# Side-chain swaps in a minibinder against an AMP-binding enzyme C-terminal domain

The target was an AMP-binding enzyme C-terminal domain-containing protein from unclassified Candidatus Hydrogenedentes.

Target sequence: MFKTGGENVFPCEIETVLEAHPAVLYSAVIAAPDNIYDEVAHAHVMVVPGAKVTVEELEAWCREHLASFRVPRILRIHPSLPLLASGKVDKLRLREMTEET

Starting binder sequence: SPEDDIILEILIEIFVVLDEIYKKLRKKIKKAKKKEKKGDSDDEREELKKLLRMLEKLMKIMKEVKKEIVRVMMRAAQQ

Co-folded model of the target and the binder:
Amino acid sequence: MFKTGGENVFPCEIETVLEAHPAVLYSAVIAAPDNIYDEVAHAHVMVVPGAKVTVEELEAWCREHLASFRVPRILRIHPSLPLLASGKVDKLRLREMTEET
Amino acid sequence: SPEDDIILEILIEIFVVLDEIYKKLRKKIKKAKKKEKKGDSDDEREELKKLLRMLEKLMKIMKEVKKEIVRVMMRAAQQ
């Protein structure tokens, strides 16, 4: 859980909505710093290879299924995501990969 | 394994076909929602309901194919 403009945001709620999209294999939502809202949701998604889903389509999907303050500020599609042995996304490693830029 | 690579390729190709159908169905539903909002006929409401039932069925099929893709990918990664 983190806060966006004073509202509680639970990454798992956003991840559940994303993974309900038929093209989404894995997702991970992490908190990122924001000058205005303190922290905002960044969504990282792996899709089925060859699927023609776009970032814009996934953002629209989120707007259809989430309250506006829960919609990810940024959504990126990755060719792969780092996974734990359990099959869940390794968010620590993902955060390290994205912070290097 | 070579067998897993072949299975994965086929599953991905099946998914791509389903994804194309999904996009077409989503476009039809978007149009049907606009007509239902502007129209006041039961025919337009019934058409929208039919399309939504078809979408639900398609998404279940896509989910099963997606589950199999994950299973094969995880098996290949453990080798």
């Amino acid at each position: 859980m983190f806060k966006t403009g004073g509202e509680n945001v639970f990454p798992c709620e956003i991840e559940t909505v994303l993974e309900a999209h038929p093209a989404v294999l894995y997702s991970a939502v992490i908190a990122a710093p924001d000058n205005i809202y303190d922290e905002v949701a960044h969504a990282h998604v792996m899709v089925v290879p060859g699927a023609k889903v776009t970032v814009e389509e996934l953002e629209a999907w989120c707007r259809e299924h989430l309250a506006s303050f829960r919609v990810p500020r940024i959504l990126r599609i990755h060719p792969s995501l780092p996974l734990l042995a359990s099959g869940k996304v390794d968010k620590l490693r993902l955060r390290e990969m994205t912070e290097e830029t | 394994s070579p067998e897993d690579d072949i299975i994965l390729e086929i599953l991905i190709e099946i998914f791509v076909v389903l994804d194309e159908i999904y996009k077409k169905l989503r476009k039809k539903i978007k149009k049907a929602k606009k007509k239902e909002k502007k129209g006041d006929s039961d025919d337009e409401r019934e058409e929208l309901k039919k399309l939504l039932r078809m979408l639900e069925k398609l998404m279940k099929i896509m989910k099963e194919v997606k589950k199999e893709i994950v299973r094969v990918m995880m098996r290949a990664a453990q080798q």

All structures and outcomes described here were computed, and none has been tested experimentally.

## Asp19 to Tyr

For the mutant with Asp19 to Tyr, in the binder's first helix, predicted affinity improved over the starting design. Asp19 had hydrogen-bonded to the backbone of target Lys52. The tyrosine instead lay against target His21, Ala23, Ala51 and Val53 and hydrogen-bonded to Glu57. Covering this largely nonpolar patch with a ring apparently outweighed the loss of binder Lys23's packing on target Lys52 and its salt bridge to Glu57. This mutant became the current lead.

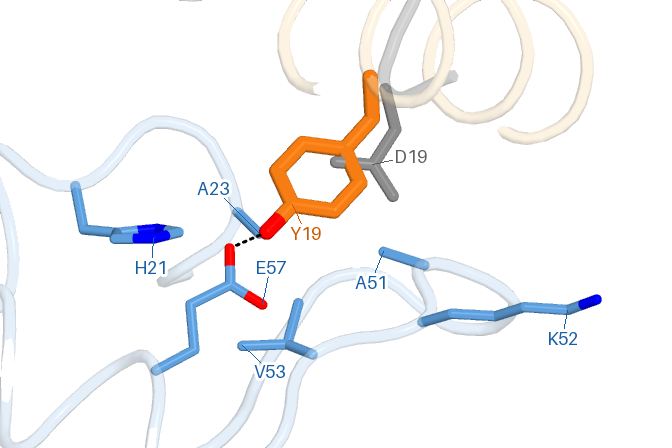
Asp19 to Tyr near target His21, Ala23, Ala51, Lys52, Val53 and Glu57, with the old side chain gray, the new one orange and target residues blue. In every panel, a dashed line is a polar contact in that particular model; the text follows the consensus of the predictions, so the two can differ.

## Lys27 to Ala

Put simply, Lys27 to Ala left the binder predicted to stick about as tightly as before. Neither side chain at this first-helix position made lasting contact with the target, which probably explains the indifference. The swap was not kept.

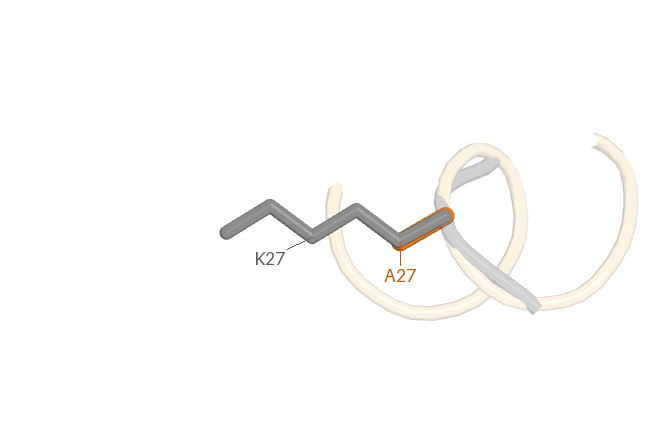
Lys27 to Ala, with no target residue close enough to draw.

## Tyr22 to Trp and Val70 to Ala

Tyr22 to Trp with Val70 to Ala yielded a binder predicted to grip the target more firmly than the current lead. In the first helix, Tyr22 had rested on target Pro22, whereas the larger indole also reached His21 and Trp61. In the second helix, valine and alanine alike only grazed target Leu25 and Tyr26. Binder Tyr19 lost its contacts with target Val53 and Glu57, and binder Lys23 lost a hydrogen bond to the target Lys52 backbone. The broader aromatic contact was the likelier source of the gain, although neither swap was tested alone. Both were carried forward.

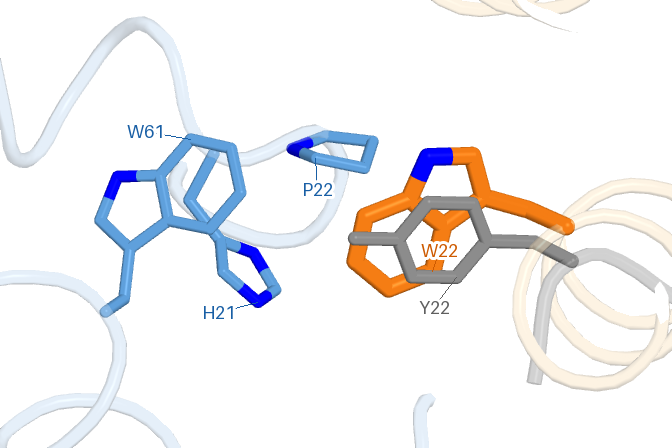
Tyr22 to Trp beside target His21, Pro22 and Trp61.

## Ile12 to Leu and Lys66 to Glu

The binder bearing Ile12 to Leu and Lys66 to Glu fell far short of the current lead in predicted binding, and could not be placed reliably on the target. Ile12, in the first helix, had touched target Pro49. Lys66, in the second, had hydrogen-bonded to the backbone of target Glu19, His21, Pro22 and Val24 while lying against Pro22, Val24, Leu25 and Val48. Backbone carbonyls suit a positively charged donor, so a carboxylate there was the more plausible cause. Both swaps were discarded.

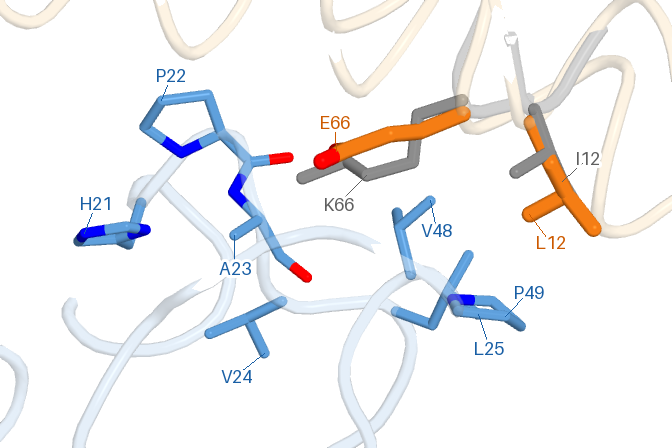
Lys66 to Glu and Ile12 to Leu, laid onto the earlier pose, near target His21 to Leu25, Val48 and Pro49.

## Phe15 to His and Tyr19 to Phe

Relative to the current lead, Phe15 to His with Tyr19 to Phe gave a better predicted binder. Phe15, in the first helix, had packed against target Pro22, Ala23 and Val48; histidine kept the Val48 contact and hydrogen-bonded to the Pro22 backbone. Phe19 retained the tyrosine's contacts with target His21, Pro22, Ala23 and Ala51 and recovered Val53.

Binder Lys23 regained its bond to the target Lys52 backbone and binder Met59 met target Pro22, while binder Lys66 lost its Pro22 hydrogen bond and Leu25 contact. The new polar bond, the better-seated ring or both may have helped. The pair entered the current lead.

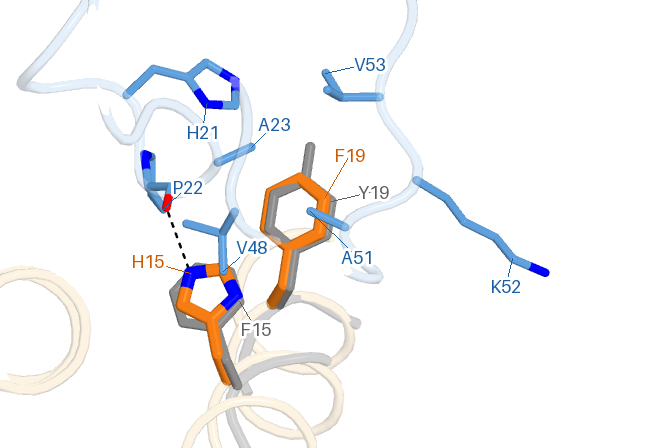
Tyr19 to Phe and Phe15 to His among target His21, Pro22, Ala23, Val48, Ala51, Lys52 and Val53.

## Val17 to Pro and Glu46 to Arg

For the mutant with Val17 to Pro and Glu46 to Arg, computed affinity held steady. These positions, in the first and second helices respectively, did not engage the target before or after, though binder Met73 gained a contact with target Met46. Proline usually strains a helix, but no penalty was evident here. Neither swap was retained.

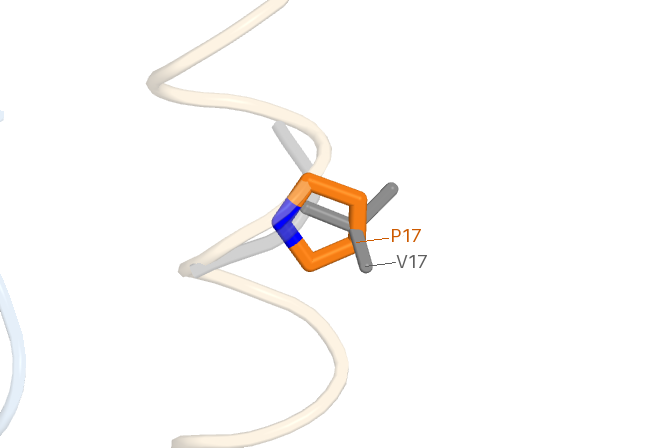
Val17 to Pro, with no target residue near enough to show.

## Ile12 to Leu

Ile12 to Leu alone left the binder sticking about as tightly as before in the prediction. Leucine sat on target Pro49 as its isomer had. Binder Met73 also reached Pro49, while binder Val16 left target Gly50. This tolerance pointed to Lys66 to Glu as the damaging swap in the earlier pair. The current lead kept Ile12.

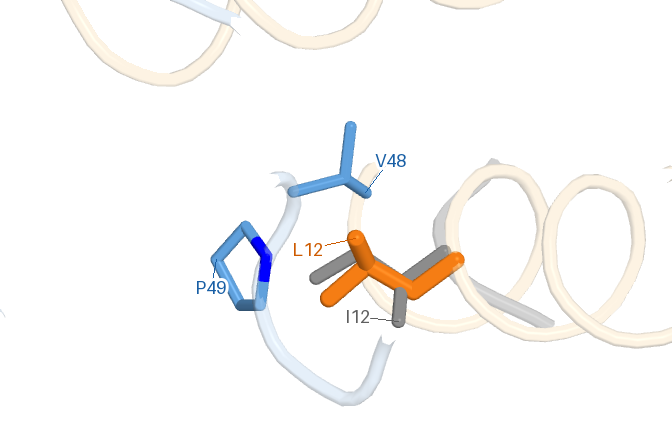
Ile12 to Leu next to target Val48 and Pro49.

## Glu20 to Ala

Glu20 to Ala yielded a binder expected to grip about as firmly as the current lead. Although adjacent to binder Phe19 in the first helix, this position formed no persistent target contact with either side chain, so its charge seemed dispensable. The swap was set aside.

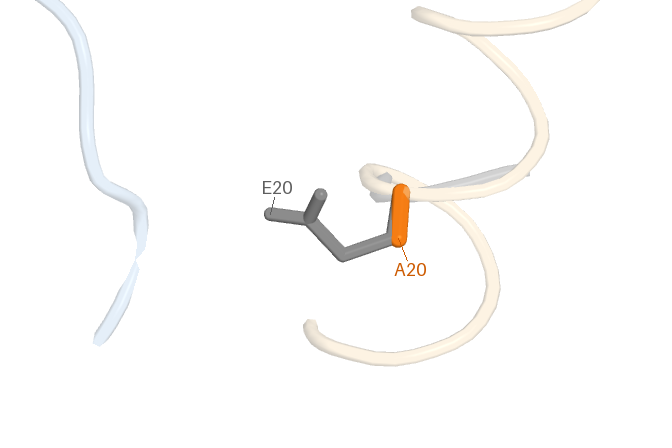
Glu20 to Ala, with no target residue within drawing range.

## Arg26 to Tyr and Lys30 to Gln

The binder bearing Arg26 to Tyr and Lys30 to Gln, both in the first helix, was predicted to perform like the current lead. Arg26 had lain against target Trp61 and formed a salt bridge with Glu64. Tyrosine preserved the packing and offered Glu64 a hydrogen bond, apparently a fair exchange. Lys30 had made no stable contact, and Gln30 merely brushed target Glu64. Neither swap was adopted.

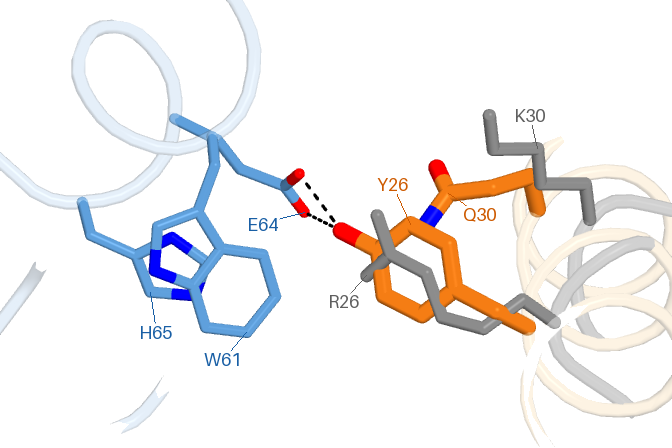
Arg26 to Tyr and Lys30 to Gln near target Trp61, Glu64 and His65.

## Lys50 to Arg and Glu68 to Ala

Relative to the current lead, Lys50 to Arg with Glu68 to Ala gave an equivalent predicted binder. Both second-helix positions stayed out of the interface, consistent with the lack of effect. The current lead was unchanged.

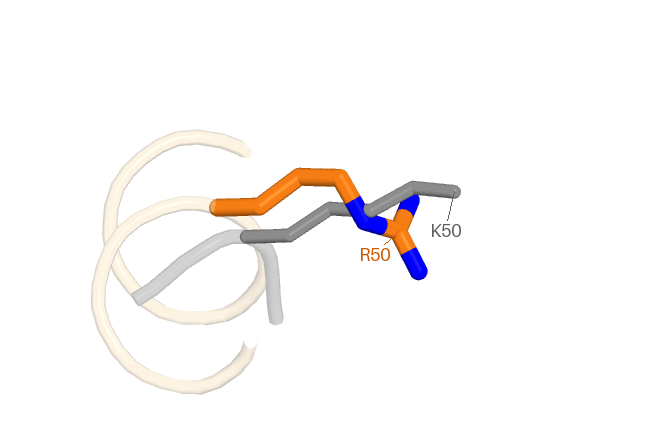
Lys50 to Arg, with no target residue close enough to appear.

## Lys23 to Gln and Ala70 to Tyr

For the mutant with Lys23 to Gln and Ala70 to Tyr, predicted affinity declined. Gln23 only skimmed target Lys52, giving up the lysine's backbone hydrogen bond. Tyr70 went further than alanine, packing against target Tyr26 and hydrogen-bonding to the Gly87 backbone, while binder Met74 moved from target Gly87 to Leu83. Either the lost bond or the added bulk could have been responsible, and the new contacts evidently did not compensate. The pair was rejected.

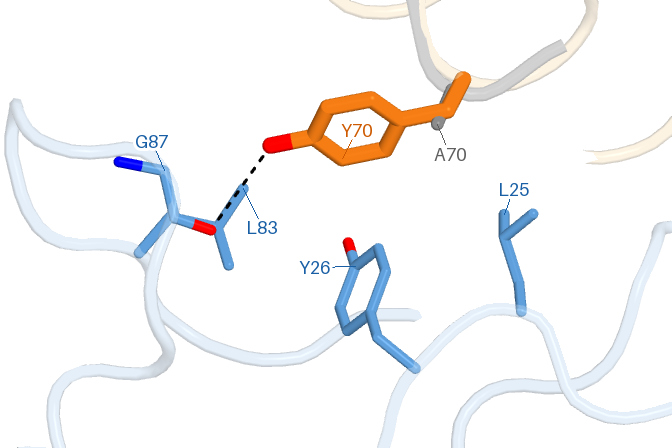
Ala70 to Tyr among target Leu25, Tyr26, Leu83 and Gly87.

## Lys66 to Arg and Met74 to Gln

Put simply, Lys66 to Arg with Met74 to Gln left modelled binding about as tight as before. Arginine hydrogen-bonded to the backbone of target Glu19, Pro22 and Val24, where lysine had used Glu19, His21 and Val24, and it added Leu25 to the packing on Pro22 and Val48. Another long, cationic donor thus appeared to suit this site. Further along the second helix, Gln74 traded methionine's contact with target Gly87 for a hydrogen bond to Tyr26. Neither swap was kept.

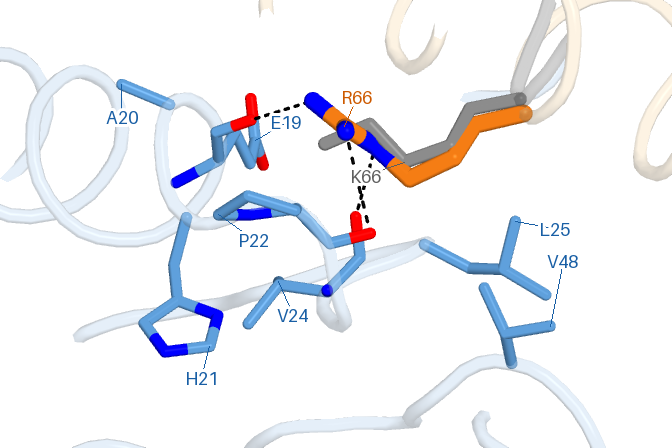
Lys66 to Arg beside target Glu19, Ala20, His21, Pro22, Val24, Leu25 and Val48.

## Trp22 to Gln and Arg26 to Ala

Trp22 to Gln with Arg26 to Ala yielded a binder predicted to grip far less firmly than the current lead. Glutamine scarcely reached target Pro22 and lost the indole's contacts with His21 and Trp61. Alanine kept neither arginine's packing on target Trp61 nor its salt bridge to Glu64. Uncovering this patch probably caused the drop, though the share of each swap was unresolved. Both were discarded.

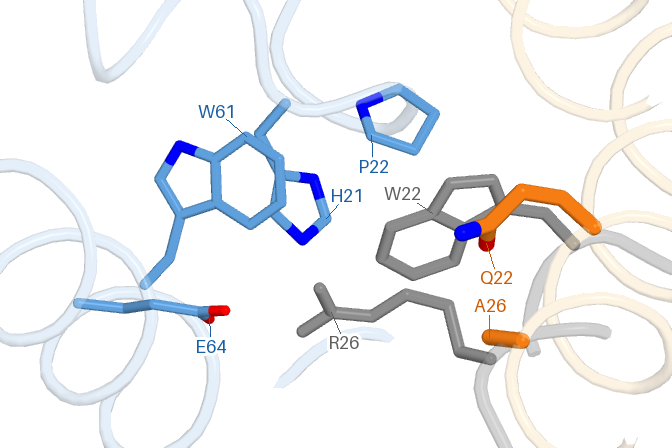
Trp22 to Gln and Arg26 to Ala near target His21, Pro22, Trp61 and Glu64.

## Phe19 to Lys and Trp22 to Asn

The binder bearing Phe19 to Lys and Trp22 to Asn greatly underperformed the current lead in predicted binding, and it adopted a different pose. The aromatic packing around target His21 and Pro22 was gone, and Asn22 made no lasting contact. Lys19 hydrogen-bonded to the backbone of target Glu19, His21 and Val24, the site previously held by binder Lys66. That site seemed to attract a lysine, but filling it did not make up for the missing rings. The mutant was dropped.

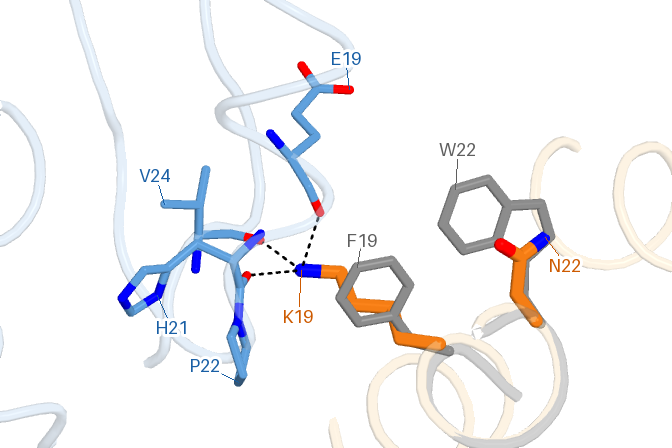
Phe19 to Lys and Trp22 to Asn, with the old binder laid onto the new pose, near target Glu19, His21, Pro22 and Val24.

## Ile10 to Lys and Glu36 to Ile

Relative to the current lead, Ile10 to Lys with Glu36 to Ile made a comparable binder in the prediction. Neither first-helix position engaged the target, whether charged or hydrophobic. The swaps were not carried forward.

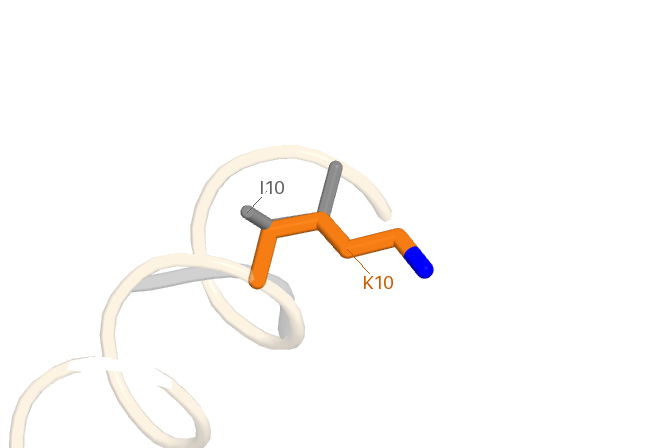
Ile10 to Lys, with no target residue near enough to draw.

## Lys66 to Ile and Met73 to Phe

For the mutant with Lys66 to Ile and Met73 to Phe, predicted affinity fell sharply, and no trustworthy binding arrangement emerged. The isoleucine side chain could not donate lysine's hydrogen bonds to the target backbone, a likely reason for the loss. Replacing flexible Met73, which had rested on target Leu25, with a rigid ring may also have contributed. Both swaps were rejected.

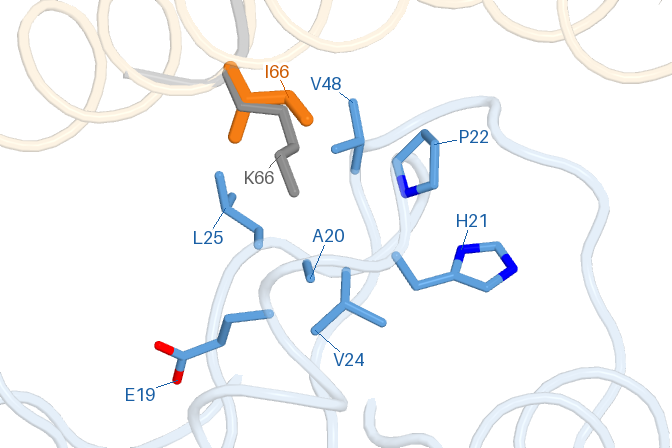
Lys66 to Ile, laid onto the earlier pose, near target Glu19 to Pro22, Val24, Leu25 and Val48.

## Arg26 to Tyr

Arg26 to Tyr on its own left the binder expected to stick as tightly as before. Tyrosine again lay against target Trp61 and replaced the Glu64 salt bridge with a hydrogen bond, while binder Lys30 formed its own salt bridge to Glu64. Position 26 therefore appeared not to need a charge. The current lead kept Arg26.

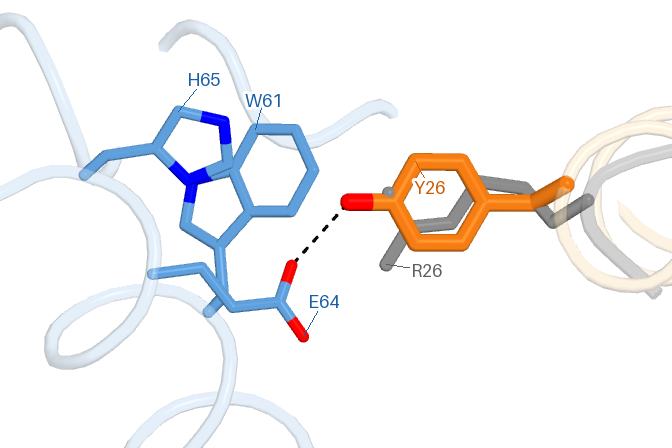
Arg26 to Tyr beside target Trp61, Glu64 and His65.

## Lys66 to Thr and Ala70 to Ile

Lys66 to Thr with Ala70 to Ile yielded a binder predicted to grip less firmly than the current lead. Threonine touched target Leu25 but made none of lysine's backbone hydrogen bonds, presumably being too short. Ile70 packed against target Leu25 and Tyr26 more fully than alanine had, and binder Met59 left target Pro22. The extra nonpolar contact apparently could not replace the lysine, and the pair was not kept.

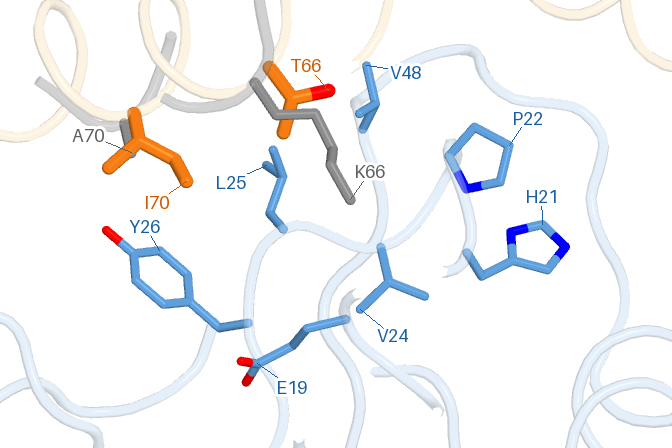
Lys66 to Thr and Ala70 to Ile near target Glu19, His21, Pro22, Val24, Leu25, Tyr26 and Val48.

## Trp22 to Tyr and Met62 to Arg

The binder bearing Trp22 to Tyr and Met62 to Arg was predicted to bind far worse than the current lead, with no dependable pose. Both original side chains had pressed on target Pro22, Met62 from the second helix. Because tyrosine had been compatible with the starting complex, suspicion fell mainly on the charged arginine at this nonpolar contact, although it was not tested alone. Both swaps were discarded.

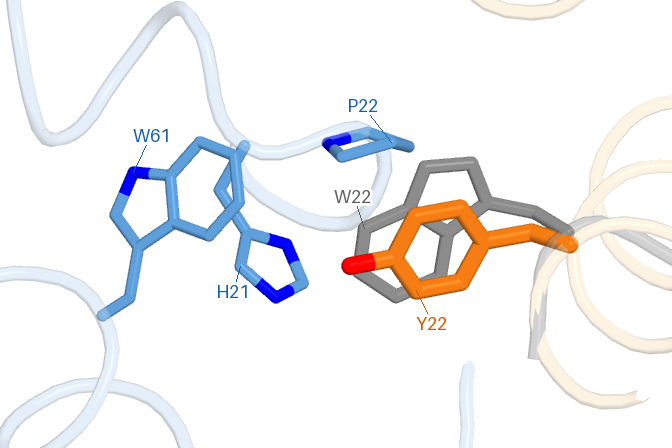
Trp22 to Tyr, laid onto the earlier pose, near target His21, Pro22 and Trp61.

## The final design and what the target favors

The best design carried Phe15 to His, Asp19 to Phe (by way of Tyr), Tyr22 to Trp and Val70 to Ala. It was predicted to bind far better than the starting design, with a confidently modelled interface.

Final binder sequence: SPEDDIILEILIEIHVVLFEIWKKLRKKIKKAKKKEKKGDSDDEREELKKLLRMLEKLMKIMKEVKKEIARVMMRAAQQ

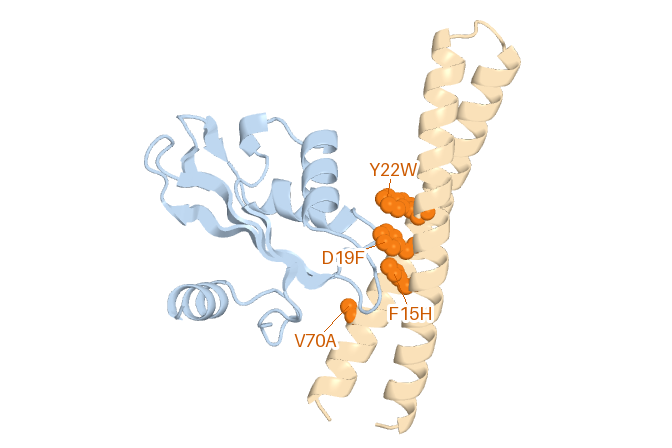
The final complex, with the target pale blue, the binder pale orange and side chains that differ from the start shown as orange spheres.

The predictions favored a binder that enclosed the target loop around Pro22. Aromatic rings suited binder positions 19 and 22, with Phe19 spanning target His21 to Ala23, Ala51 and Val53, and Trp22 reaching Trp61. Binder Met59 and Met62 added nonpolar cover over target Pro22, and His15 bonded to its backbone. Position 66 called for a long, positively charged donor, lysine or arginine, to meet the target backbone between Glu19 and Val24.

Toward the edges, binder position 12 accepted isoleucine or leucine against target Pro49, and position 26 accepted arginine or tyrosine against Trp61 and Glu64. Binder Lys23 bonded to the target Lys52 backbone, while Ile69 and Met73 covered target Leu25.

The predictions argued against acidic, short or purely hydrophobic residues at binder position 66, and against polar replacements for the rings at 19 and 22. More tentatively, they disfavored charge at 62 and bulk at 70. All of these cautions rested on paired swaps. Changes away from the interface brought no predicted gain.